Designing a minibinder for a bacterial RNA polymerase alpha subunit C-terminal domain

The starting design is an 84-residue helical minibinder that rests its second and third helices against the target, a bacterial protein containing an RNA polymerase alpha subunit C-terminal domain.

Target sequence: MKPGRNIELRSCEKGHLYKKSSNCPTCPVCEAERQPKHGFLSPLAAPARRALENAGILTLQSLSEHTEEEILSLHGMGKSSIPKLKKALDQEGLSFKEH

Starting design: SKERDRIARRLLREALVAYKEMRDRWLAENKGRFSEAFREEVKDHFDDLIHYVSQGITGPDPERELIYAEGDMREIELMIARNQ

A model of the two together, with the target as the first chain:
Amino acid sequence: MKPGRNIELRSCEKGHLYKKSSNCPTCPVCEAERQPKHGFLSPLAAPARRALENAGILTLQSLSEHTEEEILSLHGMGKSSIPKLKKALDQEGLSFKEH
Amino acid sequence: SKERDRIARRLLREALVAYKEMRDRWLAENKGRFSEAFREEVKDHFDDLIHYVSQGITGPDPERELIYAEGDMREIELMIARNQ
């Protein structure tokens, strides 16, 4: 009889099945699905994506209403995200607000 | 509490060191296994996580920042796994 094995299949509240080796409440399938599959947020690292979401910046139009400096000042927004955001804006004929 | 915040800030400082080491080790060990564009993408995600953790050490809610950092690291691991 094996003592103390905590690795087992689990289901999350959405019904995803996954293997979990700790008491972490996070379902890895839900985390992967939370990342947008389409749109300008998907190429961003999670902290940068979360920074924009927390600020309510969910569209390129809304993003274009901010200066580059304002976006960099958001908690969790790293420098590497700025070229990605500029590219996404440019592809739609937009740019960061000038200051 | 002050005690839980103190512990969380210490754990964030330890995580900062660990994530830097993981980034450097992964980049060194995986030359030739992935495209240079993908390797740069992984580096960028690590760098953003490292920046986030460094902000969290002095922020107002270090316990929450620690939880987010752990999830963010898992996202990097999943991104790498999907590209193997």

All structures and effects described here are computed expectations, not measurements, and real binding may differ.

The binder's helix 2 runs past the target's A45, P47, H75, G76, S80, S81 and K84. Helix 3 meets the target's A46, P47, R49, R50 and H75. Each design makes replacements in the incumbent, the best design so far, and is compared with it.

Q: The binder's D48, in helix 2, lies against target A45 and hydrogen-bonds to S80 and S81, while its L78, in helix 3, grazes target P28. Are D48→V and L78→Y together tolerated without loss of affinity?

A: No, a large loss is predicted, and the binder cannot be placed reliably. Valine cannot hydrogen-bond to the serines, a plausible cause, although this pair does not separate the two replacements.

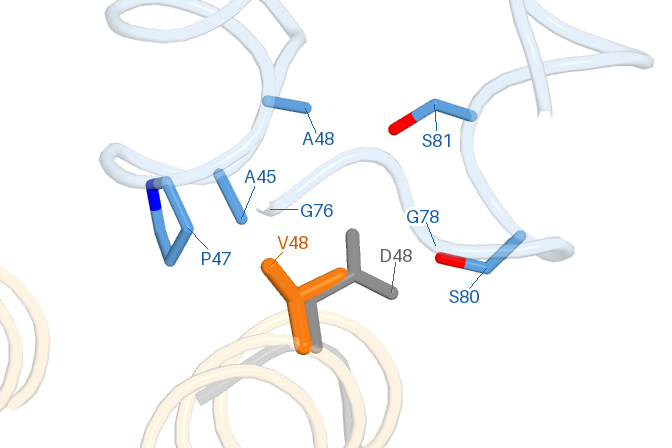
D48→V, overlaid on the incumbent's pose near target A45, S80 and S81, with the old side chain gray, the new one orange and target residues blue. Here and below, any dashes link polar atoms that lie close in one sampled model; the text counts only contacts that most of the models share.

Q: Predict the direction in which L78→V alone, shortening the binder side chain that brushes target P28, shifts affinity.

A: Neither direction; computed affinity is about the same, and the incumbent stays. V78 makes no lasting contact, suggesting that the brush with P28 matters little.

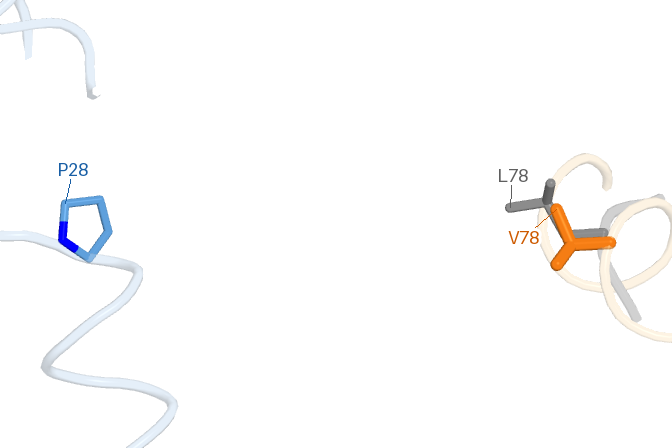
L78→V beside target P28.

Q: The binder's A8, in helix 1, has no regular contact with the target, and its Y68, in helix 3, leans on target R50. How would A8→V with Y68→E change the interaction?

A: It is expected to weaken, and the binding geometry becomes uncertain. Glutamate might seem a natural partner for arginine, but the pair brings no benefit, and either replacement could be responsible.

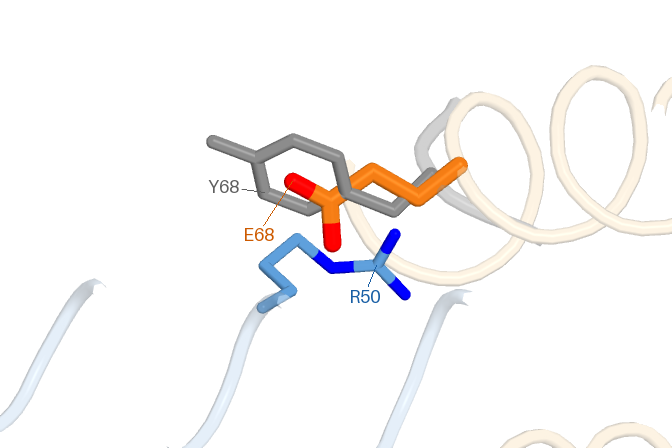
Y68→E beside target R50.

Q: The binder's E41, in helix 2, forms a salt bridge with target K84. Its D72, in helix 3, bridges to target R50 and touches A46 and P47. Characterise the effect of E41→S with D72→E on binding.

A: Strongly unfavourable in the prediction, with no dependable pose. Serine gives up a charge, while glutamate keeps one but reaches farther. Either might disrupt a salt bridge.

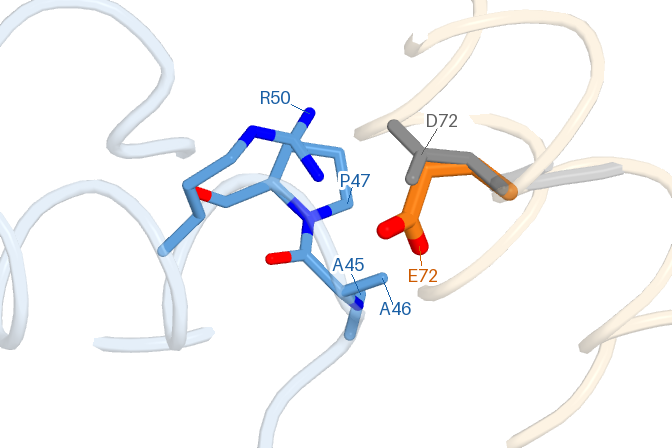
D72→E, overlaid on the incumbent's pose near target A46, P47 and R50.

Q: The binder's H51, in helix 2, only skims target M77 and G78. What is your verdict on H51→N: a help, a hindrance, or neither?

A: A predicted help, and this design becomes the incumbent. N51 skims the same residues, so the contacts do not explain the gain.

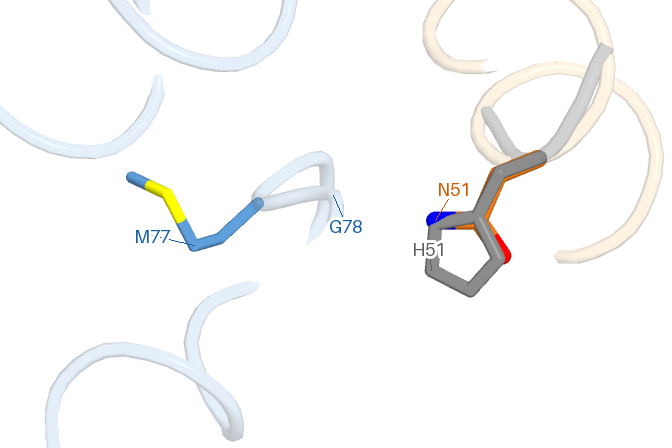
H51→N beside target M77 and G78.

Q: The binder's D72 sits against target A46 and P47 and pairs with R50. Is D72→N tolerated without loss of affinity?

A: No, modelled affinity falls steeply, and no trustworthy pose emerges. Asparagine has nearly the shape of aspartate but no charge, which suggests that the salt bridge to R50 is an anchor.

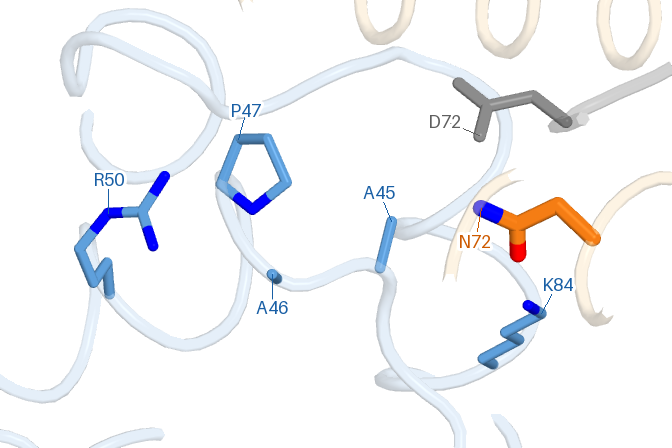
D72→N near target A46, P47 and R50.

Q: The binder's G59, in the loop between helices 2 and 3, makes no sustained contact with the target. Predict the direction in which G59→M shifts affinity.

A: Upward; computed affinity rises greatly, making this the incumbent. M59 settles against target H75, and the binder's Y52 now also reaches target R50. The long, flexible, nonpolar side chain probably covers histidine surface that glycine left open.

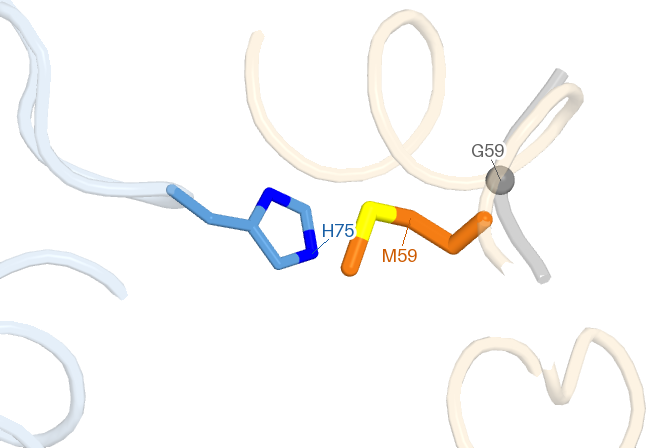
G59→M beside target H75.

Q: The binder's Y52, in helix 2, nestles among target P47, R50, H75 and G76. How would Y52→F change the interaction?

A: It likely wouldn't change the modelled binding, so the incumbent keeps tyrosine. F52 touches the same residues, implying that the ring does the work and the hydroxyl is dispensable.

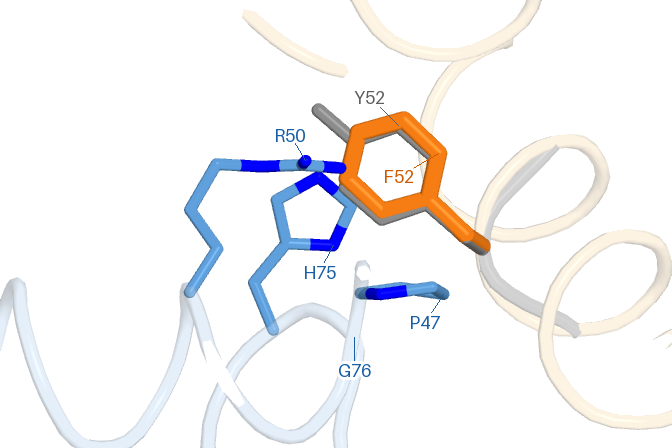
Y52→F among target P47, R50, H75 and G76.

Q: The binder's E41 pairs with target K84, and its Y68 rests against target R50. Characterise the effect of E41→I with Y68→K on binding.

A: Neutral: predicted binding is essentially unaltered, and neither replacement is kept. I41 loses hold of the target, while K68 still lies along R50 despite their like charges. Neither the K84 salt bridge nor the ring at 68 appears essential.

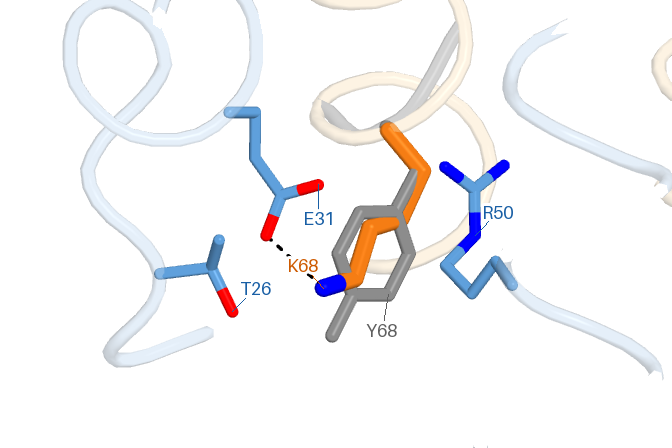
Y68→K near target T26, E31 and R50.

Q: Could you give your verdict on E41→V alone, at the binder residue that bridges to target K84: help, hindrance, or neither?

A: Neither, as computed, and the incumbent stands. V41 makes no persistent contact and the binder shifts position. The bridge again looks expendable, which casts suspicion on D72→E in the earlier pairing with E41→S.

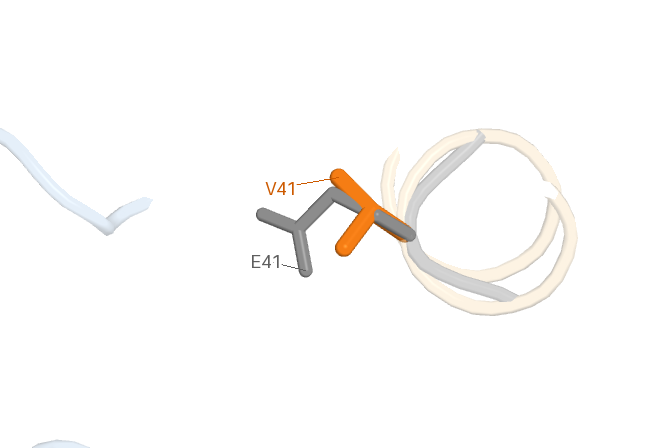
E41→V, with no target residue close enough to be drawn.

Q: Is Y68→N, at the binder residue lying against target R50, tolerated without loss of affinity?

A: Yes, with expected affinity about unchanged, though the incumbent retains Y68. The much smaller N68 still touches R50, so this position seems to accept quite different side chains.

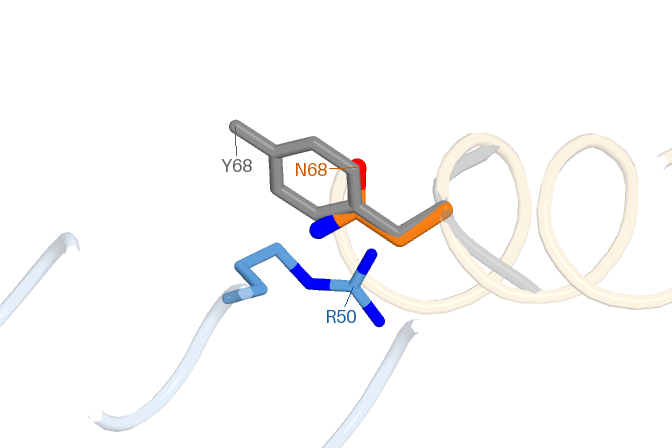
Y68→N beside target R50.

Q: The binder's H45, in helix 2, contacts target A45, and its Y52 contacts target P47, R50, H75 and G76. Predict the direction in which H45→Y with Y52→F shifts affinity.

A: Upward; predicted affinity rises, and both replacements enter the incumbent. Y45 and F52 keep their predecessors' contacts. The binder's E75 gains a hydrogen bond to the backbone of target A46, while its D72 loses touch with that residue. Since Y52→F alone was neutral, H45→Y is the likelier source, perhaps because the larger ring seats the binder better.

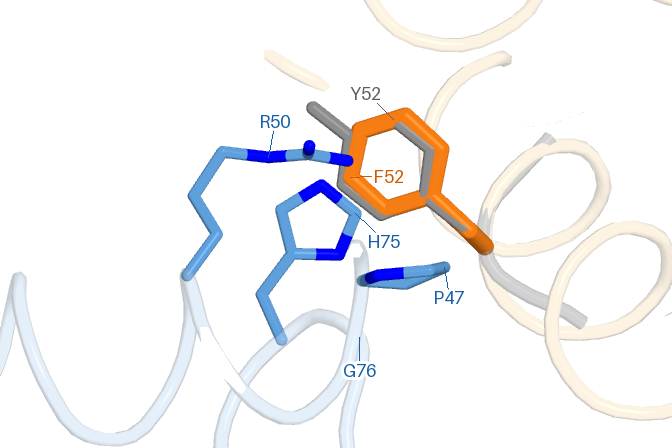
Y52→F among target P47, R50, H75 and G76.

Q: The binder's F52 sits among target P47, R50, H75 and G76, and its E65, in helix 3, touches and hydrogen-bonds to target H75. How would F52→Y with E65→R change the interaction?

A: It would weaken severely in the model, leaving the binder's placement in doubt. Tyrosine served as well as phenylalanine earlier, so E65→R is the main suspect, though it is not tested alone. A long, positive arginine may be a poor substitute for glutamate beside H75.

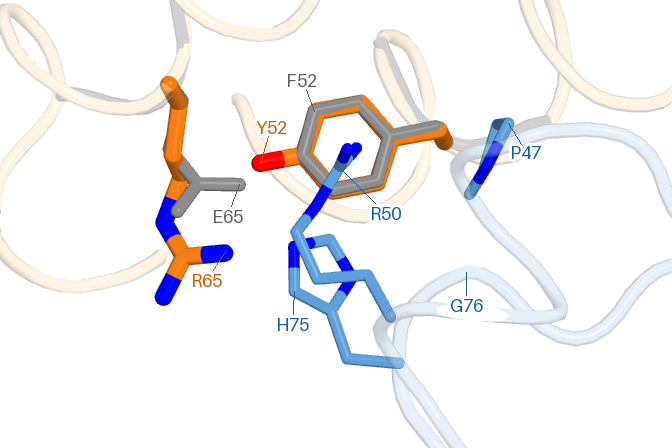
F52→Y and E65→R, overlaid on the incumbent's pose near target P47, R50, H75 and G76.

Q: The binder's D48 touches target A45 and hydrogen-bonds to S80 and S81. Characterise the effect of D48→S on binding.

A: Very unfavourable: predicted binding suffers badly. The binder moves, and S48 only grazes target A45, P47, A48 and G76. A short hydroxyl side chain apparently cannot replace the carboxylate that holds the target's serines, which also fits the loss in the design containing D48→V.

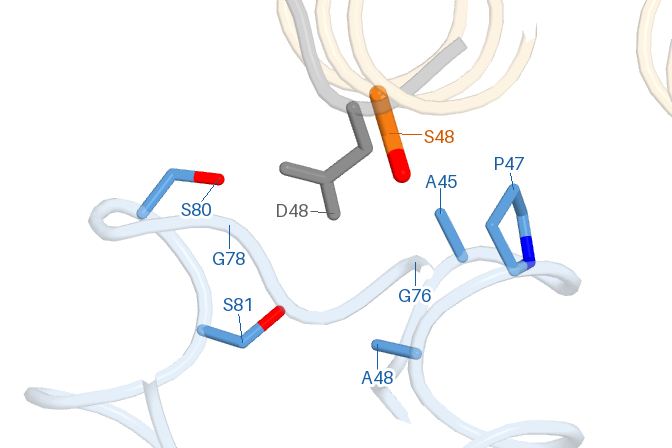
D48→S near target A45, P47, A48, G76, S80 and S81.

Q: The binder's F52 spans target P47, R50, H75 and G76. Is F52→L a help, a hindrance, or neither?

A: A predicted hindrance. L52 keeps P47 and H75 but no longer reaches R50 or G76. Being nonpolar seems insufficient here; the broad, flat ring of phenylalanine or tyrosine probably fills the site better.

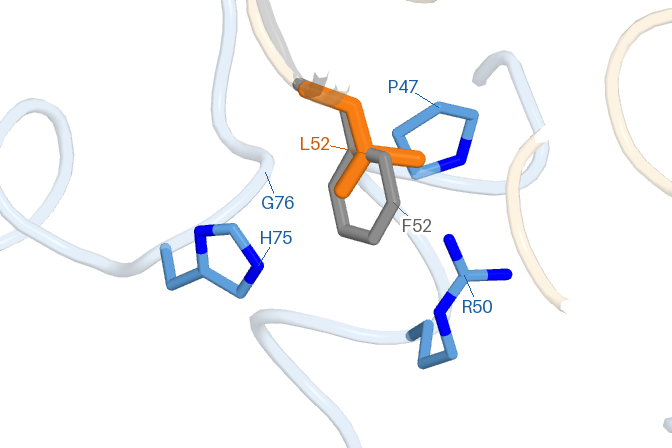
F52→L among target P47, R50, H75 and G76.

Q: The binder's Y68 touches target R50, and its D72 bridges to R50 while touching P47. Are Y68→E and D72→E together tolerated without loss of affinity?

A: No, computed affinity drops sharply. E68 takes over the salt bridge to R50, and E72 keeps only P47. The binder shifts: its Y45 leaves target A45 for S80 and K84, its D48 trades target A45 for G78, and its D44 loses target S80. Relocating the bridge may pull the interface out of register, although neither replacement is isolated.

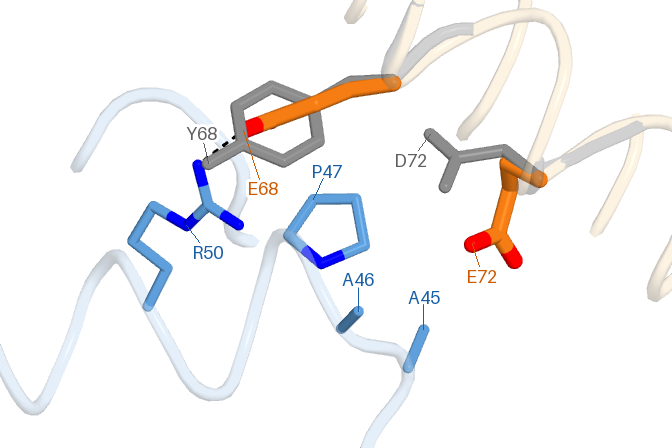
D72→E and Y68→E near target A46, P47 and R50.

Q: The binder's Y45 lies against target A45. Predict the direction in which Y45→I shifts affinity.

A: Downward; modelled affinity drops. I45 still touches target A45, and the binder's D72 regains target A46, but hydrogen bonds are lost from the binder's D48 to target S81 and from its E75 to the A46 backbone. The branched side chain may seat the helix less well than histidine or tyrosine does.

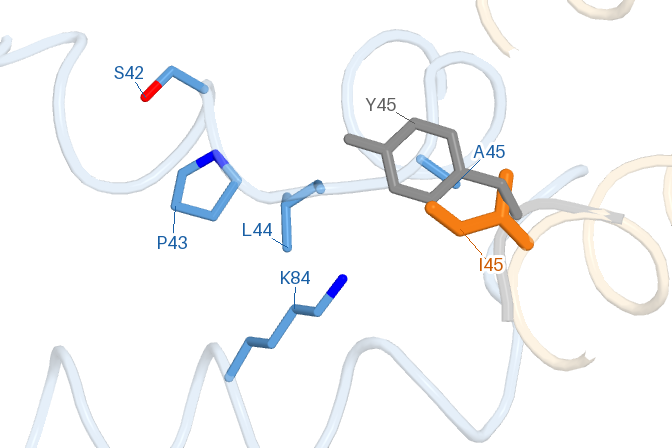
Y45→I near target S42, P43, L44, A45 and K84.

The best design overall carries H45→Y, H51→N, Y52→F and G59→M. It is predicted to bind far better than the start, and its interface is modelled with confidence.

Final design: SKERDRIARRLLREALVAYKEMRDRWLAENKGRFSEAFREEVKDYFDDLINFVSQGITMPDPERELIYAEGDMREIELMIARNQ

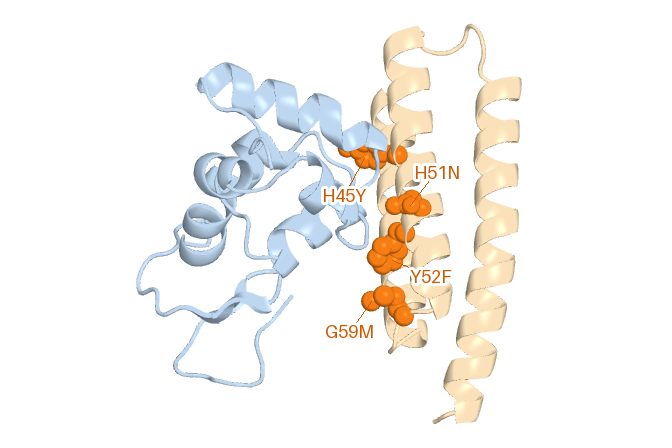
The final complex, with the target pale blue, the binder pale orange and side chains that differ from the start as orange spheres.

For this target, the predictions favour two aspartate anchors on the binder: D48, hydrogen-bonding to target S80 and S81, and D72, bridging to target R50. They also favour an aromatic ring at binder position 52 against target P47, R50, H75 and G76, tyrosine at 45 against target A45, and methionine at 59 against target H75. Asparagine is preferred to histidine at 51, for reasons that remain unclear. The binder's Q55 and E65 hydrogen-bond to target H75 and its E75 bridges to target R49, though none is tested alone.

Binder positions 41, 68 and 78 appear more forgiving. The predictions argue against serine at 48, asparagine at 72, leucine at 52 and isoleucine at 45. Valine at 48, arginine at 65 and glutamate at 68 or 72 also warrant caution, although each appears only alongside another replacement.